# Design review: an antibody Fv against a DUF4279 protein

The target is a DUF4279 domain-containing protein from Alphaproteobacteria, possibly a single domain of a longer chain. The site centers on a glutamate-bearing helix, with neighboring loops, strands and another helical stretch around it.

Target sequence: MVEVRFTAASLRIIGEDLNVEEITSLLEVAPHRAMNKGDVEERPNGQKVVSRTGIWSRKVDRSSPANLDAQIAELLEPLPQNLSVWQLLTKRFRTEVFCGAFMLEGNEGLGLNPETLLALGSRGIALELDIYGPERTDHIAPLPHEFN

Starting Fv: VH: DVQLQESGPSLVKPSQTLSLTCSVTGDSIKDGLWSWIRKFPGNRLEYMGYVNYNGNTKYNPSLKSRISITRDTSKNQYYLDLNSVTTEDTATYYCANSVFIYWGQGTLVTVSA VL: DIVLTQSPATLSVTPGNSVSLSCRASQSVDQALHWYQQKSHESPRLLIKAADILESGIPSRFSGSGSGTDFTLSINSVETEDFGMYFCQQMKKSPLTFGGGTKLEIK

Structure prediction before any mutation:
Amino acid sequence: MVEVRFTAASLRIIGEDLNVEEITSLLEVAPHRAMNKGDVEERPNGQKVVSRTGIWSRKVDRSSPANLDAQIAELLEPLPQNLSVWQLLTKRFRTEVFCGAFMLEGNEGLGLNPETLLALGSRGIALELDIYGPERTDHIAPLPHEFN
Amino acid sequence: DVQLQESGPSLVKPSQTLSLTCSVTGDSIKDGLWSWIRKFPGNRLEYMGYVNYNGNTKYNPSLKSRISITRDTSKNQYYLDLNSVTTEDTATYYCANSVFIYWGQGTLVTVSA
Amino acid sequence: DIVLTQSPATLSVTPGNSVSLSCRASQSVDQALHWYQQKSHESPRLLIKAADILESGIPSRFSGSGSGTDFTLSINSVETEDFGMYFCQQMKKSPLTFGGGTKLEIK
Repeated sequence: MVEVRFTAASLRIIGEDLNVEEITSLLEVAPHRAMNKGDVEERPNGQKVVSRTGIWSRKVDRSSPANLDAQIAELLEPLPQNLSVWQLLTKRFRTEVFCGAFMLEGNEGLGLNPETLLALGSRGIALELDIYGPERTDHIAPLPHEFN
Repeated sequence: DVQLQESGPSLVKPSQTLSLTCSVTGDSIKDGLWSWIRKFPGNRLEYMGYVNYNGNTKYNPSLKSRISITRDTSKNQYYLDLNSVTTEDTATYYCANSVFIYWGQGTLVTVSA
Repeated sequence: DIVLTQSPATLSVTPGNSVSLSCRASQSVDQALHWYQQKSHESPRLLIKAADILESGIPSRFSGSGSGTDFTLSINSVETEDFGMYFCQQMKKSPLTFGGGTKLEIK
């Protein structure tokens, strides 16, 4: 089986009432990106964007070859194991691991170990996948999807 | 092993700018949020604001026209500037990390003529 | 701003007895409330986060409860090192605010 080209993973906590200081204190780690609703962020191009929601996130390095199990374990390792913390967060906020999967082949699999599924499930963390197919190199016509 | 330490003058005259430095060891200020808190005579605490990982700030609205929090990641230091001080700004000033676990020892700043 | 009212202002207790300290918010802060201890000439020390989560390294005789507007810090069998000031802090809405404190002193 051909491996997924690479995977990216981040933990996100999202909600309009989110307070960045609260989430940071509960999770005991610094965010890589965090904004309250209404905060202004200046993009590299100088554009100012007002955040429409509260967000707190951490990410890990991309993995090539794909290794989402290891990436999710790395995301969770510095975070509390106390499920009461996670129950508090998931009751109030959308809590998810957001994953990008970039495929090498049009027909290939991506799996998660039972331990990974349990770690997410016991914490109430949703898994969100954004799956990108392989680049097309046929510049004449795309193949119909029914032929794989 | 994370330590924060405030430094700066202990006496400032009214109308001047109060300037303090927080020196951080054992952790990098490139990540997270870095805060200033002050304690007035009579034990009232006030959260003043923070500077975050990308240099953005958030200030208590009661101070927004007078306060500036900045950082120098090459020195692993962040700073408080409070303009146009009055005797009502006499307080013990603390720096604290983003999880409020590590605090500096505090520095008393007296504003008097 | 969310106002936190702590009561009593001073609480005198004989070591070995148990006490409860109150913090009341002017509007709901859900469970976004921390408790700190501050002894003479020391920085604040985080005891409880999110109303009822004990911070690592804090003795189990400390506990917290409450949600919404009414919060309690309990100390079971007060020890001599527990005397000092206790503050609550809300983290629901900016600006973050503190209560006025409760002084715990020896009776």

Residues are numbered sequentially along each chain, without an antibody numbering scheme. All structures and outcomes here are model predictions, and experiments could show something different. Each round makes a substitution in the template, the best design so far.

## 1. Light-chain L96K

Light-chain L96, in CDR-L3, rests against target E21. With lysine here, computed binding goes down sharply. The model cannot place the variant reliably, so no contacts explain the loss. Although lysine complements glutamate in charge, it may be costly to bury here.

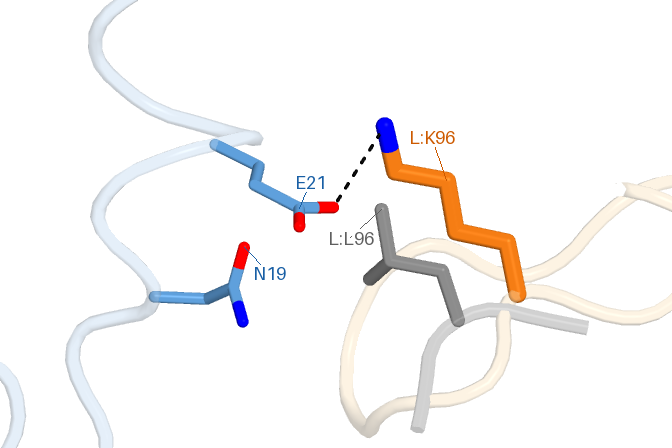
Light-chain L96K beside target N19 and E21, with the old side chain in gray, the new one in orange and target residues in blue. The close-ups each come from a single predicted structure, whose polar contacts are dashed; only those that persist from model to model count as bonds in the text.

## 2. Heavy-chain Y50H

Histidine replaces heavy-chain Y50, a CDR-H2 residue that also lies against target E21. The variant comes out behind in the prediction. Histidine keeps that contact and adds a hydrogen bond to E21, while heavy-chain L33 shifts from target V20 to E21. Losing the hydrophobic contact with V20 may outweigh the new bond.

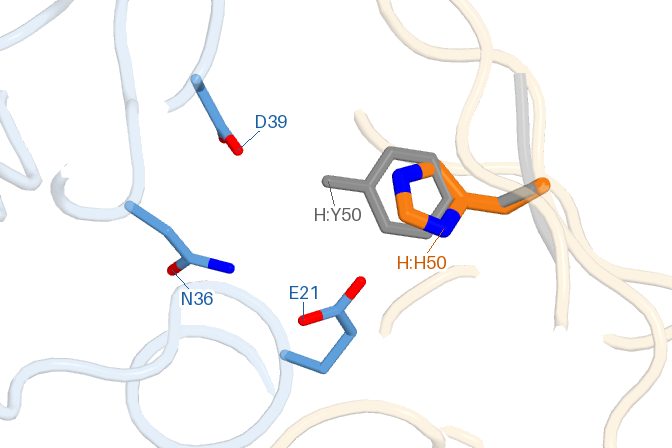
Heavy-chain Y50H with target E21, N36 and D39.

## 3. Light-chain L96V

Light-chain L96, in contact with target E21, is shortened to valine. The predicted effect is negative. Valine still reaches E21, but light-chain K49 loses its hydrogen bond to the target S25 backbone. Leucine's length and shape may help seat the helix.

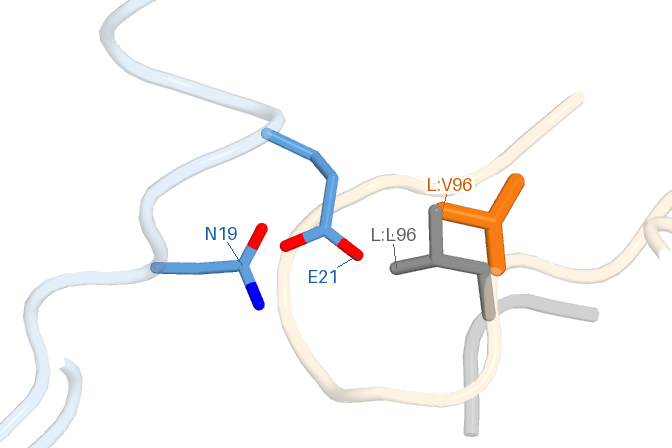
Light-chain L96V near target N19 and E21.

## 4. Light-chain M91K

In CDR-L3, light-chain M91 lies across target E21, E22 and S25. Substituting lysine is expected to reduce affinity greatly. Lysine touches E22 and hydrogen-bonds to S25, but leaves E21 and forms no salt bridge. Light-chain H34 and K49 both lose their hydrogen bonds to S25, suggesting that an unpaired charge disrupts this polar network.

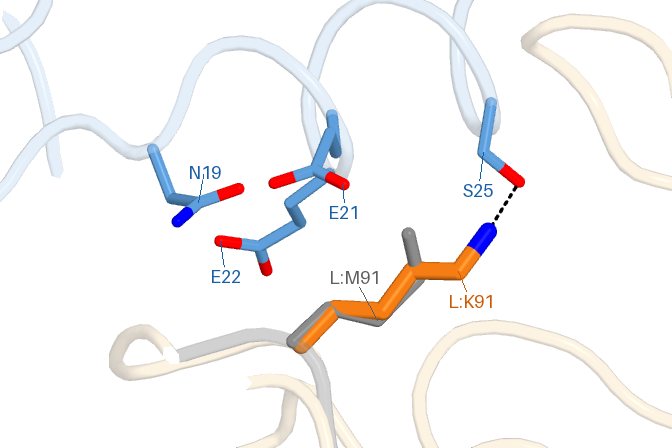
Light-chain M91K among target N19, E21, E22 and S25.

## 5. Light-chain A50W

Light-chain A50, in CDR-L2, only grazes target L26 and L88. With tryptophan in its place, the Fv is far less likely to bind, by the model. No dependable complex emerges, perhaps because the space beside these leucines is too small for an indole ring.

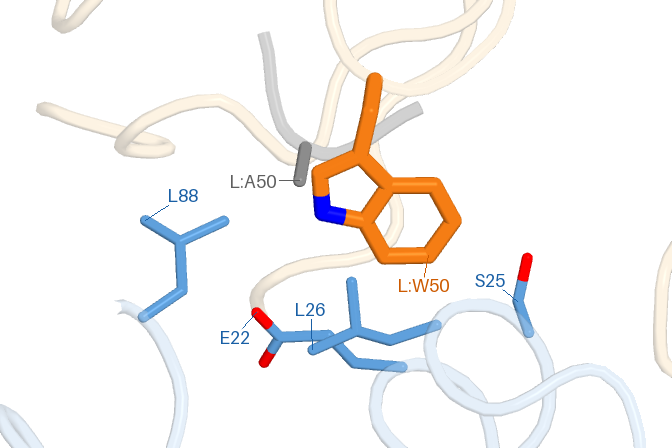
Light-chain A50W with target E22, S25, L26 and L88.

## 6. Light-chain D30S

Serine replaces light-chain D30, which forms a salt bridge from CDR-L1 to target R92. Computed binding is essentially unchanged, and the template keeps aspartate. Serine hardly reaches R92, but light-chain K92 also no longer sits close to that arginine. The lost attraction and relieved repulsion may cancel.

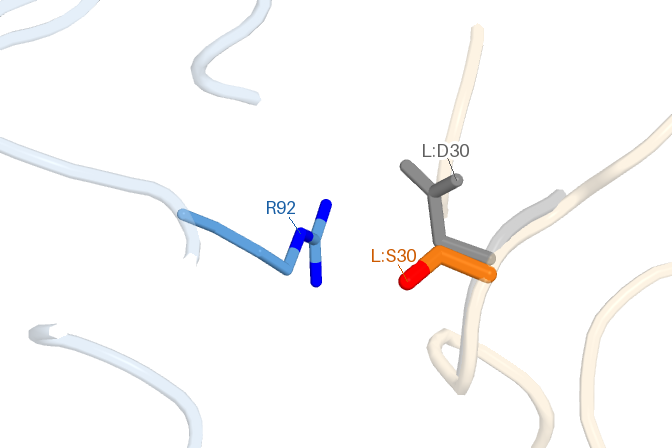
Light-chain D30S beside target R92.

## 7. Light-chain S94N

Light-chain S94, a CDR-L3 residue in marginal contact with target N19, becomes asparagine. The prediction stays about level, so serine remains. Asparagine hydrogen-bonds to N19, while light-chain K49 loses its bond to the target S25 backbone, plausibly an even trade.

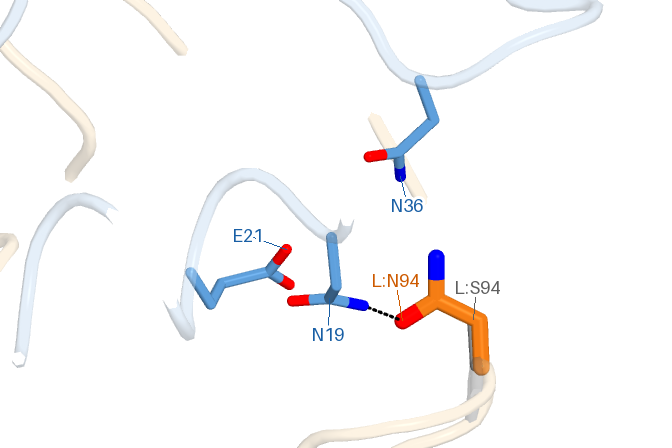
Light-chain S94N near target N19, E21 and N36.

## 8. Light-chain M91L

This round puts leucine in place of light-chain M91, which meets target E21, E22 and S25. The variant comes out ahead in the prediction and becomes the template. Leucine retains E21 and E22 and gives up S25, so added contact does not explain the gain. A less flexible hydrophobic side chain may simply settle into this space more readily.

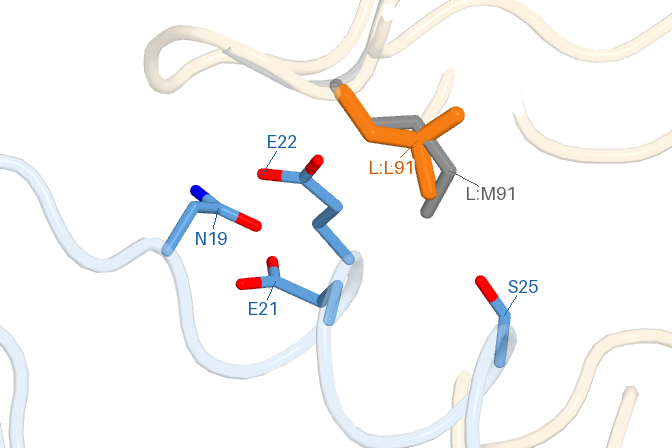
Light-chain M91L among target N19, E21, E22 and S25.

## 9. Heavy-chain Y50P

Heavy-chain Y50, resting on target E21, is changed to proline. Predicted affinity holds roughly steady, and the template retains tyrosine. Proline only brushes E21, but heavy-chain L33 picks up that residue without releasing target V20. This may be why proline is tolerated better than histidine.

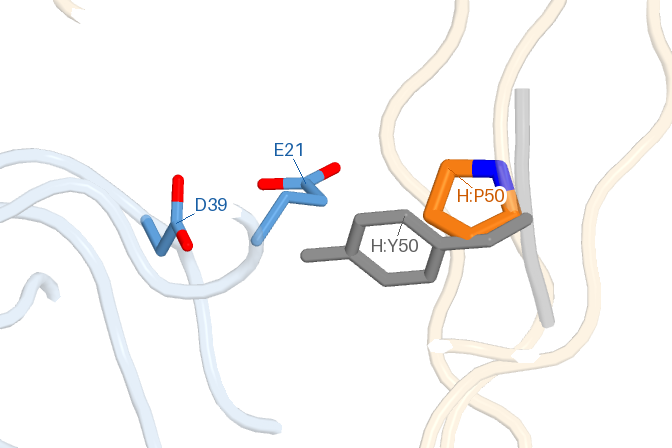
Heavy-chain Y50P with target E21 and D39.

## 10. Light-chain L96Y

Tyrosine takes the place of light-chain L96 against target E21. The predicted effect is strongly negative, and the model finds no convincing bound arrangement. Taken with lysine and valine, this suggests that the position needs an uncharged side chain close to leucine in size.

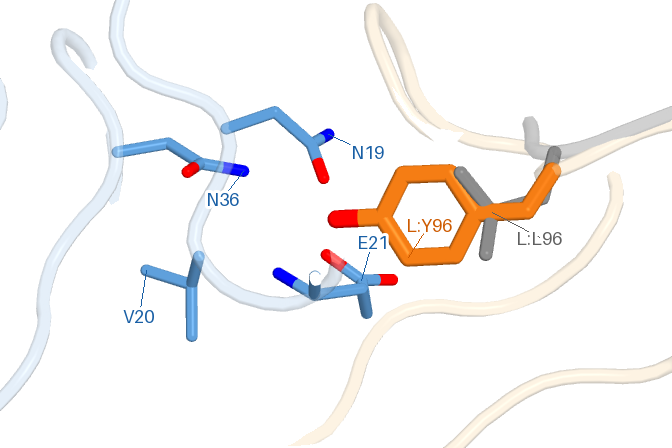
Light-chain L96Y overlaid on the earlier design's pose, with target N19, V20, E21 and N36.

## 11. Light-chain L91Y

Light-chain L91, touching target E21 and E22, is enlarged to tyrosine. The variant falls far behind in the prediction. Its placement is too uncertain to read contacts from, but a rigid aromatic ring probably crowds the helix.

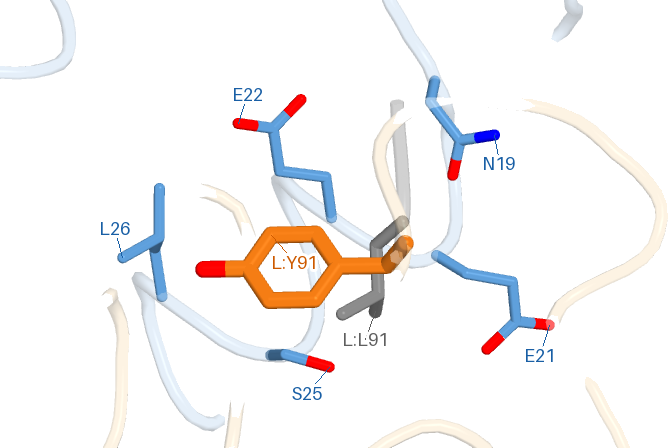
Light-chain L91Y with target N19, E21, E22, S25 and L26.

## 12. Light-chain E55K

Light-chain E55, in CDR-L2, sits near the like charge of target E28. Switching it to lysine leaves computed binding about where it was, and the substitution is not carried forward. Lysine does contact E28 and form a salt bridge. Light-chain K49 already pairs with that glutamate, so another partner may add little.

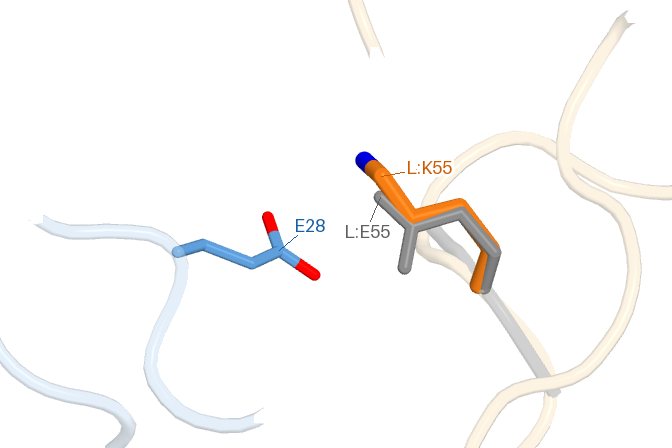
Light-chain E55K beside target E28.

## 13. Heavy-chain L33F

Heavy-chain L33, in CDR-H1, covers target V20 and P31. Phenylalanine here is expected to enhance affinity, and it joins the template. The ring keeps both partners, while heavy-chain Y47 gains contact with target E21 and light-chain D30 settles against target R92. Fuller coverage of the hydrophobic patch may improve the fit across the interface.

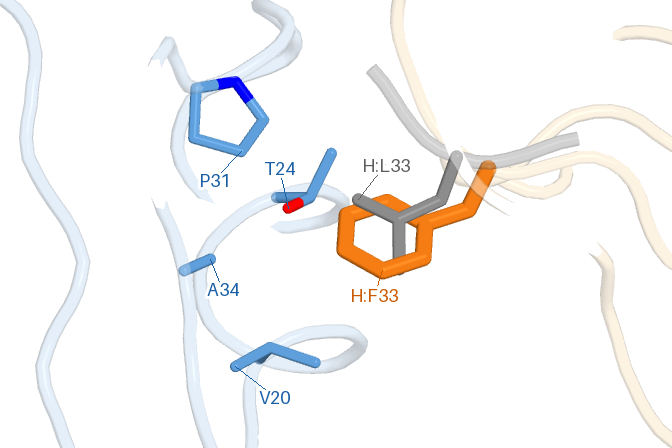
Heavy-chain L33F with target V20, T24, P31 and A34.

## 14. Heavy-chain F33W

Tryptophan replaces heavy-chain F33 over target V20 and P31. Computed binding goes down, so phenylalanine stays. The larger ring keeps those contacts and reaches target T24, but the contacts just gained by heavy-chain Y47 and light-chain D30 disappear. So does a hydrogen bond that the template makes from light-chain S94 to target N19. The extra bulk seems to disturb the fit elsewhere.

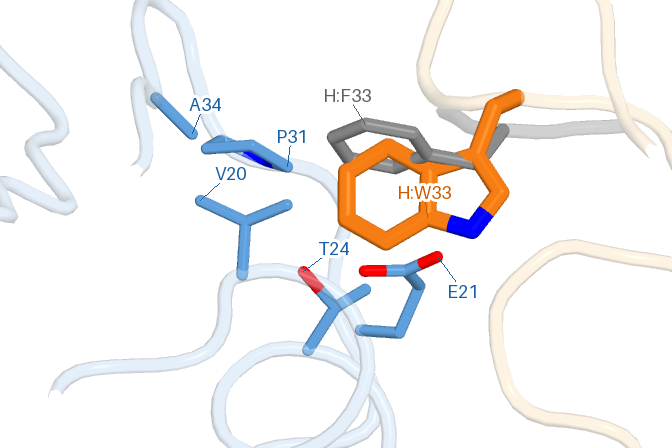
Heavy-chain F33W with target V20, E21, T24, P31 and A34.

## 15. Light-chain L91I

Light-chain L91, which in the current template leans on target E22, becomes its isomer isoleucine. By the model, this variant is less likely to bind. The E22 contact persists, but the heavy-chain V99 backbone loses a hydrogen bond to target S25, and light-chain D30 sits less snugly against target R92. Branching nearer the backbone may nudge the helix out of position.

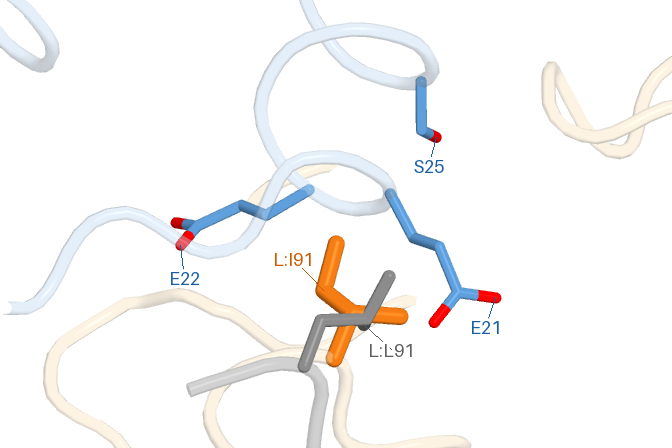
Light-chain L91I near target E21, E22 and S25.

## 16. Heavy-chain F100K

Heavy-chain F100, in CDR-H3, makes only glancing contact with target E21 and S25. With lysine there, computed binding goes up, and the variant becomes the template. Lysine itself scarcely reaches target E28. Around it, heavy-chain V99 trades its contact and hydrogen bond with target S25 for contact with V29 and A30. Heavy-chain F33 gains target T24, and heavy-chain I101 leaves target E28. The benefit probably comes from CDR-H3 resettling, perhaps helped by a positive charge near an acidic surface.

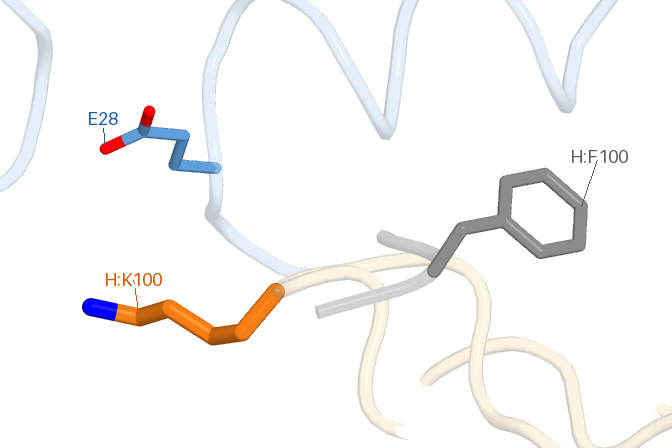
Heavy-chain F100K beside target E28, with the earlier binder overlaid on the variant's pose.

## The resulting design

The best design carries light-chain M91L with heavy-chain L33F and F100K. It comes out far ahead of the starting Fv in the prediction, and its interface is modelled with confidence.

Final Fv: VH: DVQLQESGPSLVKPSQTLSLTCSVTGDSIKDGFWSWIRKFPGNRLEYMGYVNYNGNTKYNPSLKSRISITRDTSKNQYYLDLNSVTTEDTATYYCANSVKIYWGQGTLVTVSA VL: DIVLTQSPATLSVTPGNSVSLSCRASQSVDQALHWYQQKSHESPRLLIKAADILESGIPSRFSGSGSGTDFTLSINSVETEDFGMYFCQQLKKSPLTFGGGTKLEIK

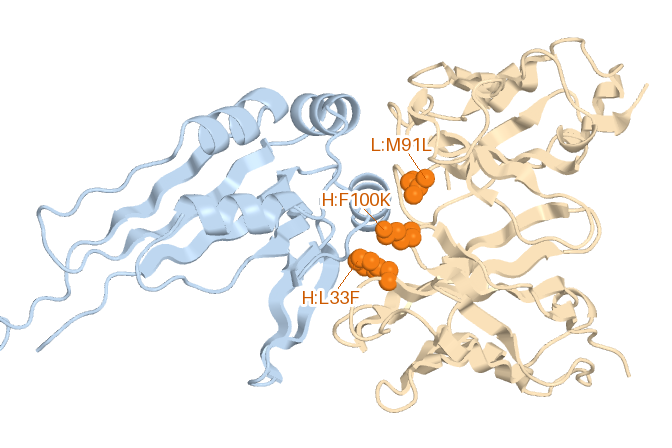
The whole final complex, with the target in pale blue, the binder in pale orange and side chains that differ from the start as orange spheres.

## What this target wants from a binder

Although the central helix is acidic, the predictions favor close-fitting hydrophobic side chains against it. Leucine is the best residue tried at light-chain 91 and 96, facing target E22 and E21. At heavy-chain 33, phenylalanine suits the target V20 and P31 patch better than leucine or tryptophan. Lysine is favored over phenylalanine at heavy-chain 100, where it makes little direct contact and neighboring V99 lies along target T24 and E28 through A30.

Polar contacts support this core. Light-chain H34 and K49 hydrogen-bond to target S25, and K49 pairs with target E28. Heavy-chain Y47, Y53 and K58 engage target E21, the A34 backbone and D39, respectively. None of these binder positions is tested by substitution. At light-chain 30, 55 and 94, adding or removing a polar contact makes little predicted difference, and heavy-chain 50 accepts proline but fares worse with histidine.

The predictions argue most strongly against lysine or tyrosine at light-chain 91 and 96, and tryptophan at light-chain 50. They also disfavor the β-branched replacements, isoleucine at light-chain 91 and valine at 96. Overall, they favor side chains that let the whole interface fit, since a new local contact can be offset by losses elsewhere.